User: The target is a bacterial DUF302 domain-containing protein: MSYFIRLSTNFKFDDAIDRMTKALQTEGFGILTDIDVKATLKEKLDVDFKKYRILGACNPSFAYKAFQVEDQIGIMMPCNVTVIEQDNGHVDISIMDPTAAFNVIENEELQPFAVELKNRLERCLTYLEEE

The starting nanobody, numbered sequentially rather than by an antibody scheme, is: QVQLVESGGGLAQAGGSLRLSCAASGRSLSLYIVAWFRQPPGKEREFVAAGSWSGDETYYADSVKGRFTISRDNAKNTVYLQMNSLKPEDTAVYYCAASRIFYPSDLGRYSYWGQGTQVTVSS

Co-folded model of the target and the binder:
């Protein structure tokens, strides 16, 4: 089972981040974390890495409900989104697949939340598809 | 709008080879995952192979691993399925499908489908 769902784009890297952030907001997600992997690896290890961004997306209402049924769910949240500039010039936008990720927890009360989170995150990718 | 047209089907002998083509028009497949599915007589449609446009990510059903190869030609906007060591159970209508979102074997996630091409493998 794949743990991610991916859309490849011809957007520029920073444009892809802006567009995905707006799409997430439309579906009720705020960005709680924002990790610049390239900058971090240059700072910590003095290595050059490709443009790679990790965005932690959170819908507060869903998070609150999830905490009520699974105390440790915070280990699996926020939902990460990656934006990666690939060697071929494409910029890939990927979401975590919550149904795959939450399945490890073995708590059936989480499955309706995982399905709805997945649907909302998928719609974000759909908004960014080119015509 | 992407339109997909399969070709290259026909009659083959067991142990033989065929090469299927899936030509796309309307849009470049450069941002698409492309897959081959097949529907054997009297059975449900099943996954055969999928590949990203880069060629770095390929997936095969266990029944065809080592015998079939998915590939592409960017200049012709065409995806191929090279089918070697054909068996009678490979007899089916073969479909190509494309989607922007990467779900290689999920039939419901492909947005565009071709009309199909018949492959018949005799003993």
């Amino acid at each position: 089972m794949s743990y991610f769902i991916r859309l490849s784009t011809n957007f520029k890297f920073d444009d892809a981040i802006d567009r995905m952030t707006k799409a997430l907001q439309t579906e009720g997600f705020g960005i709680l974390t924002d990790i610049d992997v390239k900058a971090t690896l240059k700072e910590k290890l003095d290595v050059d890495f490709k443009k790679y961004r990790i965005l932690g997306a959170c819908n507060p209402s869903f998070a609150y409900k999830a905490f009520q049924v699974e105390d440790q769910i915070g280990i699996m949240m926020p939902c990460n989104v990656t934006v990666i500039e690939q060697d071929n010039g494409h910029v890939d936008i990927s979401i975590m697949d919550p149904t795959a990720a939450f399945n490890v927890i073995e708590n059936e009360e989480l499955q309706p939340f995982a399905v709805e989170l997945k649907n909302r995150l998928e719609r974000c990718l759909t908004y960014l598809e080119e015509e | 709008q992407v339109q997909l047209v399969e070709s290259g089907g026909g009659l083959a002998q067991a142990g033989g080879s065929l090469r299927l083509s899936c030509a796309a028009s309307g849009r470049s497949l450069s941002l698409y995952i492309v897959a081959w599915f097949r529907q054997p007589p009297g059975k449900e449609r099943e996954f055969v192979a999928a590949g990203s446009w880069s060629g770095d990510e390929t997936y095969y059903a266990d029944s065809v691993k080592g015998r079939f190869t998915i590939s592409r030609d960017n200049a012709k906007n065409t995806v191929y399925l090279q089918m070697n060591s054909l068996k009678p159970e490979d007899t089916a209508v073969y479909y190509c499908a494309a989607s922007r979102i990467f779900y290689p074997s999920d039939l419901g996630r492909y947005s565009y489908w071709g009309q199909g091409t018949q492959v018949t493998v005799s003993s």

Model: All structures and binding effects here are predictions, so experiments might show something different.

User: What does p.Ser52Arg do in the binder's CDR2?

Model: Ser52 has no stable contact with the target. With arginine, computed binding goes up. Arg52 forms a salt bridge with target Asp92, hydrogen-bonds to Ser8 and lies against Arg6. Its reach to these polar partners probably outweighs both the nearby like charge and the loss of packing between binder Phe102 and target Arg6. This design becomes the parent sequence.

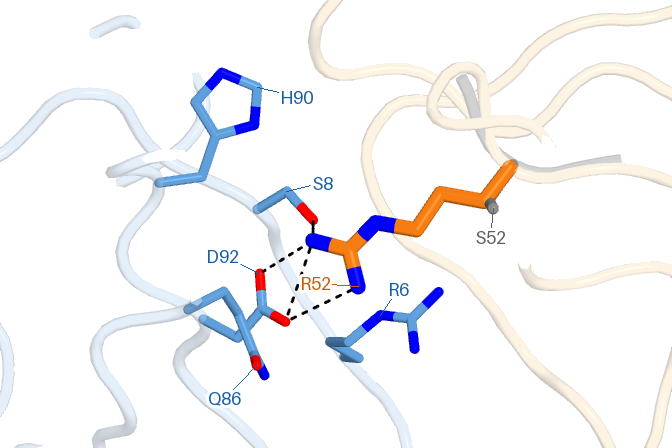
The p.Ser52Arg site, with the old side chain gray, the new one orange, and target Arg6, Ser8 and Asp92 blue. In every panel, a dashed line is a polar contact in that particular model; a bond that most other predictions lack is treated as absent in the text.

User: What about p.Ser105Gly + p.Arg109Lys + p.Tyr110Met in CDR3?

Model: Ser105 hydrogen-bonds to target Asp97, Arg109 pairs with target Glu122 but sits near positively charged Lys118, and binder Tyr110 has no lasting contact. The predicted effect is positive, making this the new parent sequence. Gly105 grazes target Ser2, Lys109 keeps the salt bridge without the close like charge, and Met110 remains unengaged. Binder Phe102 regains its packing with target Arg6, and binder Tyr103 gains a hydrogen bond to target Glu122. Less repulsion and a better-seated loop may help, but no single mutation can be credited.

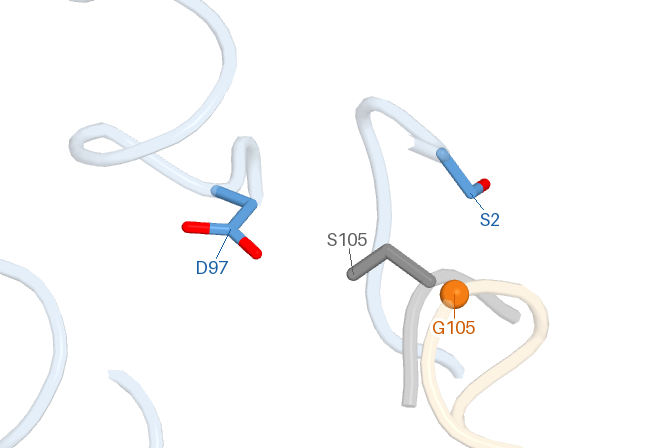
The p.Ser105Gly site with target Ser2 and Asp97.

User: How does p.Ile101Met fare?

Model: Ile101, in CDR3, rests against target helix residues Leu125 and Glu129. Computed binding is essentially unchanged. Met101 keeps target Leu125 and trades Glu129 for the strand residues Ile5 and Leu7, apparently an even exchange in this largely hydrophobic patch. The mutation is not carried forward.

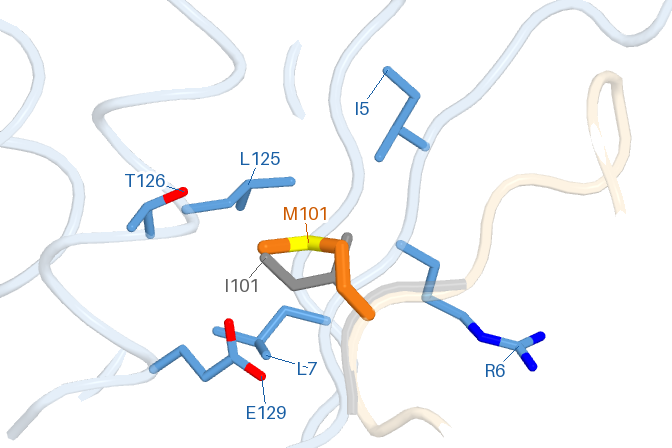
The p.Ile101Met site with target Ile5, Leu7, Leu125 and Glu129.

User: And p.Tyr103Phe?

Model: Tyr103, in CDR3, contacts target Ile5 and Glu122 and hydrogen-bonds to the latter. Computed binding goes down. Phenylalanine preserves the packing but has no hydroxyl, so the missing hydrogen bond is the likely cost, even though binder Ser54 gains a backbone hydrogen bond to target Asn88. Tyrosine stays.

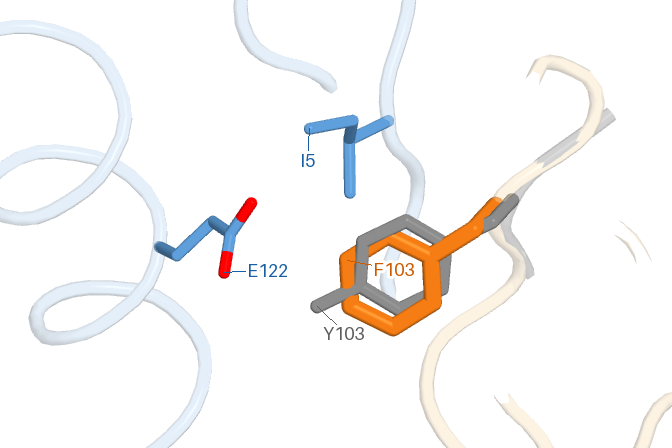
The p.Tyr103Phe site with target Ile5 and Glu122.

User: What happens with p.Ile101Val?

Model: This shortens the isoleucine that meets target Leu125 and Glu129, and the predicted effect is negative. Val101 only brushes target Ile5, Arg6, Leu7 and Glu129. Since methionine is tolerated, the site seems to need a hydrophobic side chain with more reach than valine. The parent sequence keeps isoleucine.

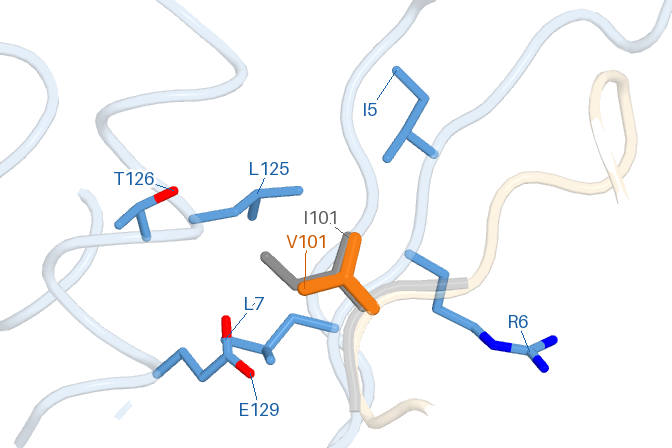
The p.Ile101Val site with target Ile5, Leu7, Leu125 and Glu129.

User: What comes of p.Ser54Glu + p.Phe102Ile + p.Pro104Val?

Model: Ser54, in CDR2, lightly touches target Asn88. In CDR3, Phe102 holds target Arg6 through packing and a backbone-to-backbone hydrogen bond, while Pro104 sits against target Ser2 and Phe4. Computed binding goes down sharply, and the design is set aside. No reliable binding arrangement is predicted, so contacts cannot explain the drop. Replacing an aromatic ring and a rigid proline might unsettle CDR3.

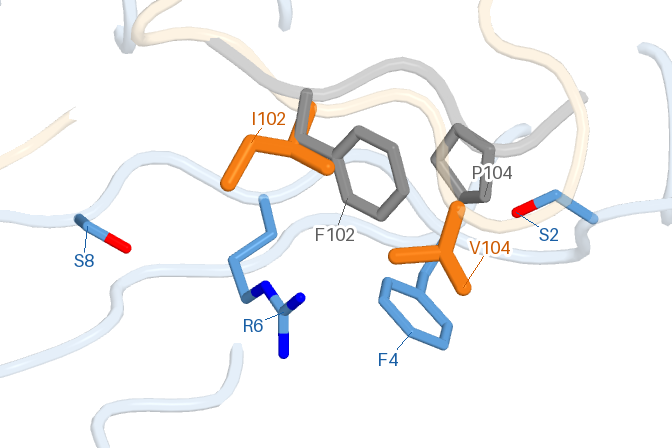
The p.Phe102Ile + p.Pro104Val sites with target Ser2, Phe4 and Arg6.

User: How about p.Leu31Gln + p.Arg52Leu + p.Pro104Lys?

Model: Leu31, in CDR1, nestles against target Ser8, Thr9, Asn10 and His90. Binder Arg52 engages target Arg6, Ser8 and Asp92, and Pro104 meets target Ser2 and Phe4. The predicted effect is strongly negative, so the parent sequence stands. The nanobody cannot be placed with confidence. Losing a salt bridge and two nonpolar contacts could be responsible, but their shares are unknown.

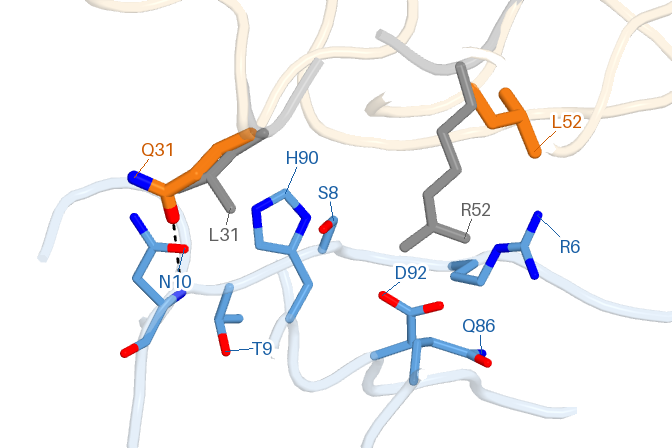
The p.Leu31Gln + p.Arg52Leu sites with target Arg6, Ser8, His90 and Asp92.

User: What does p.Ser54Leu + p.Ile101Leu + p.Tyr103Val give?

Model: Ser54 skims target Asn88, Ile101 contacts target Leu125 and Glu129, and Tyr103 spans target Ile5 and Glu122. Computed binding goes far down, and none is kept. Leu54 adds packing with target Asn88 and His90 and a backbone hydrogen bond to Asn88. Leu101 reaches target Ile5, Leu7 and Leu125, while Val103 retains only target Ile5. Losing tyrosine's hold on Glu122 fits the phenylalanine result, though the other mutations may contribute.

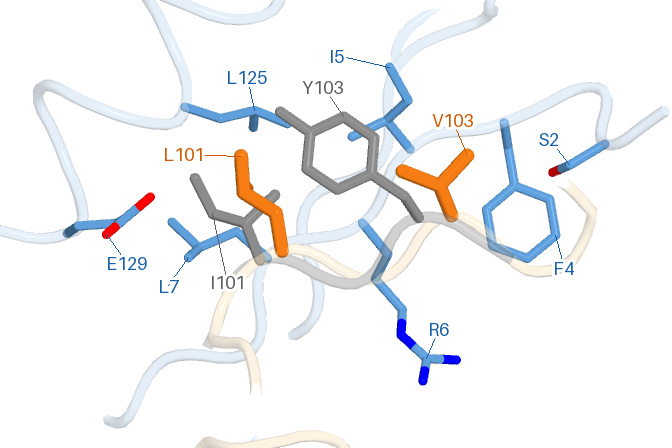
The p.Ile101Leu + p.Tyr103Val sites with target Ile5, Leu7 and Leu125.

User: What is the effect of p.Arg52Lys?

Model: Arg52 lies along target Arg6 while bonding to Ser8 and Asp92. The predicted effect is negative. Lysine keeps the hydrogen bond and salt bridge, but loses the packing with Arg6 while remaining near its charge. Arginine's flat guanidinium group may therefore offer a fit that charge alone cannot, and it is retained.

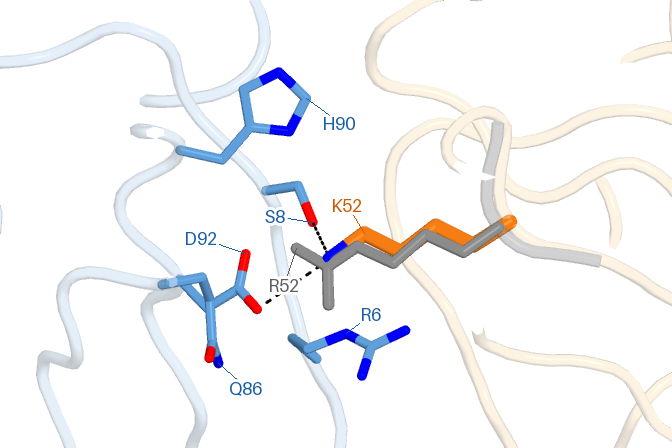
The p.Arg52Lys site with target Arg6, Ser8 and Asp92.

User: And p.Arg52Leu alone?

Model: The same contacts with target Arg6, Ser8 and Asp92 are involved. Computed binding goes down steeply. Leu52 hardly reaches Arg6 and cannot bond to either polar partner, which probably explains why it fares worse than lysine. New packing between binder Phe102 and target Phe4 does not compensate, so the parent sequence is unchanged.

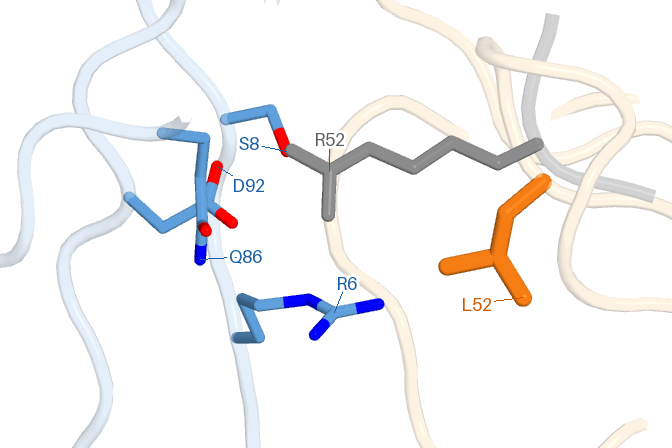
The p.Arg52Leu site with target Arg6, Ser8 and Asp92.

User: How does p.Ile33Tyr + p.Arg52Gly + p.Leu107Phe turn out?

Model: Neither Ile33 in CDR1 nor Leu107 in CDR3 consistently touches the target, whereas Arg52 contacts target Arg6, Ser8 and Asp92. A large negative effect is predicted, and the design is dropped. Tyr33 leans on target Arg6 and hydrogen-bonds to it and Ser8, while binder Gly52 and Phe107 make no stable contact. Nothing replaces the salt bridge to Asp92, a plausible part of the loss.

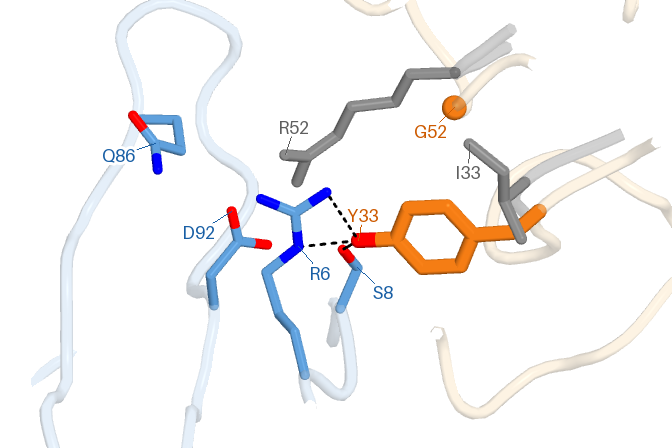
The p.Ile33Tyr + p.Arg52Gly sites with target Arg6, Ser8 and Asp92.

User: What about p.Arg52Asn + p.Ser54Tyr + p.Glu57Pro in CDR2?

Model: Arg52 and Glu57 form salt bridges with target Asp92 and Arg6, respectively, and Ser54 just reaches target Asn88. Computed binding goes down by a wide margin, leaving the parent sequence in place. Asn52 only grazes target Arg6, Tyr54 rests on target Asn88 and His90, and binder Pro57 has no steady partner. Binder Asp56 now pairs with target Arg6, but that apparently cannot offset two lost salt bridges.

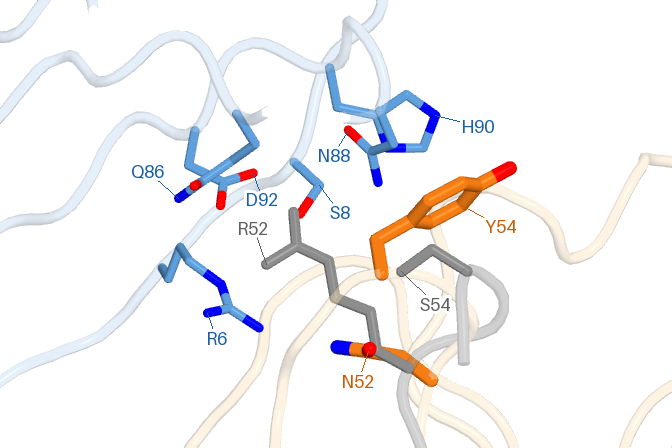
The p.Arg52Asn + p.Ser54Tyr sites with target Arg6, Asn88, His90 and Asp92.

User: What happens with p.Arg100Asn + p.Ile101Ser + p.Phe102Leu in CDR3?

Model: Arg100 lies against target Leu7 and Glu129 and hydrogen-bonds to the Ser8 backbone. Ile101 meets target Leu125 and Glu129, and Phe102 pairs with the backbone of target Arg6. The predicted effect is heavily negative, and the mutations are discarded. The complex is too uncertain to assign new contacts, but shrinking three consecutive side chains may remove much of the loop's packing.

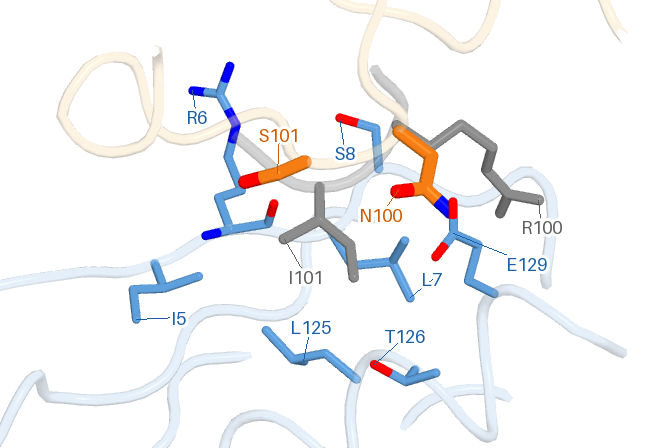
The p.Arg100Asn + p.Ile101Ser sites, overlaid on the parent sequence's pose, with target Leu7, Ser8, Leu125 and Glu129.

User: And p.Leu31Ser + p.Arg52Tyr + p.Pro104Leu?

Model: Leu31 covers target Ser8 through Asn10 and His90, Arg52 engages target Arg6, Ser8 and Asp92, and Pro104 touches target Ser2 and Phe4. Computed binding goes down greatly, so the parent sequence remains. No dependable pose emerges to show why, although altering contacts in all three CDRs may leave too little support.

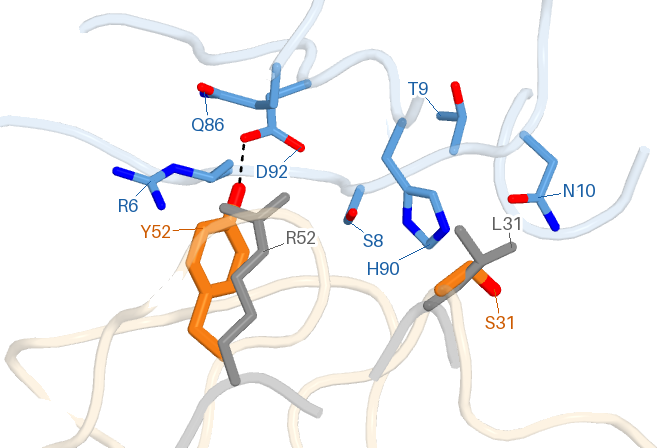
The p.Leu31Ser + p.Arg52Tyr sites with target Arg6, Ser8, His90 and Asp92.

User: How does p.Leu31Asn + p.Arg100Lys + p.Tyr103Asn fare?

Model: Leu31 contacts target Ser8 through Asn10 and His90, Arg100 meets target Leu7, Ser8 and Glu129, and Tyr103 holds target Ile5 and Glu122. The predicted effect is strongly negative, and none is adopted. Asn31 loses target Thr9 and Asn10 but hydrogen-bonds to the Ser8 backbone. Binder Lys100 and Asn103 keep the same partners, and the backbones of binder Ser30 and Ser54 gain hydrogen bonds to target His90 and Asn88. These contacts do not readily explain so large a drop, though reduced nonpolar surface may matter.

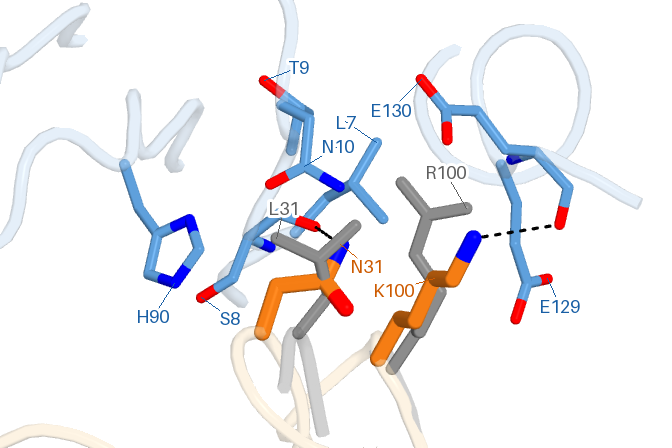
The p.Leu31Asn + p.Arg100Lys sites with target Leu7, Ser8, His90 and Glu129.

User: What does p.Arg52Tyr do alone?

Model: It replaces the arginine that contacts target Arg6, Ser8 and Asp92. Computed binding goes down, so arginine stays. Tyr52 loses Ser8 and Asp92 but lies against Arg6 and hydrogen-bonds to it, which may be why it costs less than leucine.

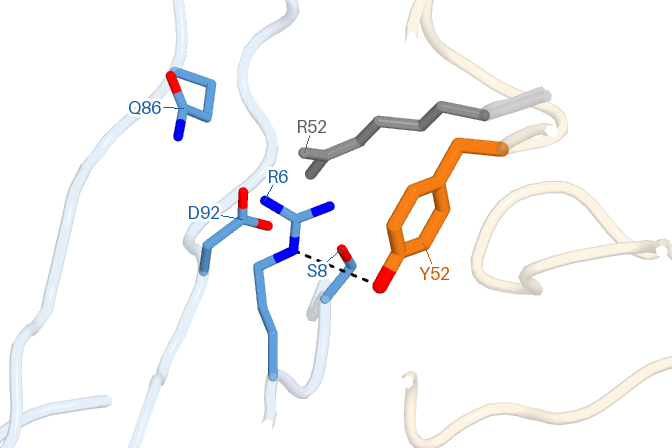
The p.Arg52Tyr site with target Arg6, Ser8 and Asp92.

User: Which design is best overall?

Model: It is p.Ser52Arg + p.Ser105Gly + p.Arg109Lys + p.Tyr110Met, with computed binding far above the start and moderate confidence in its predicted interface: QVQLVESGGGLAQAGGSLRLSCAASGRSLSLYIVAWFRQPPGKEREFVAAGRWSGDETYYADSVKGRFTISRDNAKNTVYLQMNSLKPEDTAVYYCAASRIFYPGDLGKMSYWGQGTQVTVSS

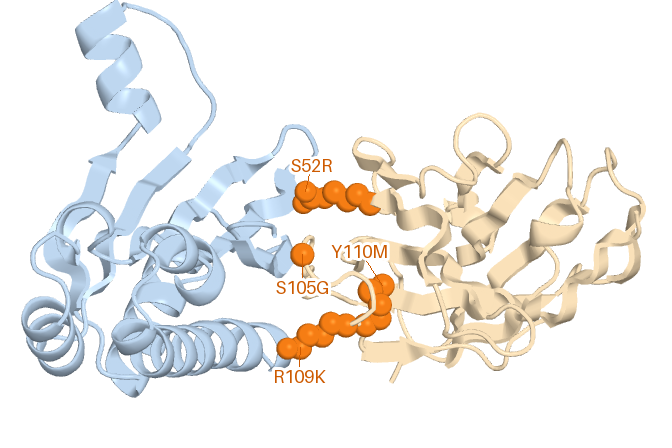
The whole final complex, with the target pale blue, the binder pale orange and side chains that differ from the start as orange spheres.

User: What does this target want from a binder?

Model: The predictions favor arginine at binder position 52, combining a salt bridge to target Asp92, a hydrogen bond to Ser8 and packing against Arg6. In CDR3 they favor isoleucine or methionine at 101, long enough to reach target Leu125, and tyrosine at 103, offering both a ring to target Ile5 and a hydroxyl to Glu122.

Binder Leu31, Arg100, Phe102 and Pro104 supply further packing, with Arg100 and Phe102 also hydrogen-bonding to the target strand's backbone. Binder Glu57 and Lys109 complement the charges of target Arg6 and Glu122. These six positions change only in combinations, so their individual importance is less certain.

The predictions disfavor replacing Arg52, even with lysine, shortening position 101 to valine, removing the hydroxyl at 103, and changing several packing residues together. Extra contacts with the target's Asn88 and His90 do not rescue computed binding in any design that gains them.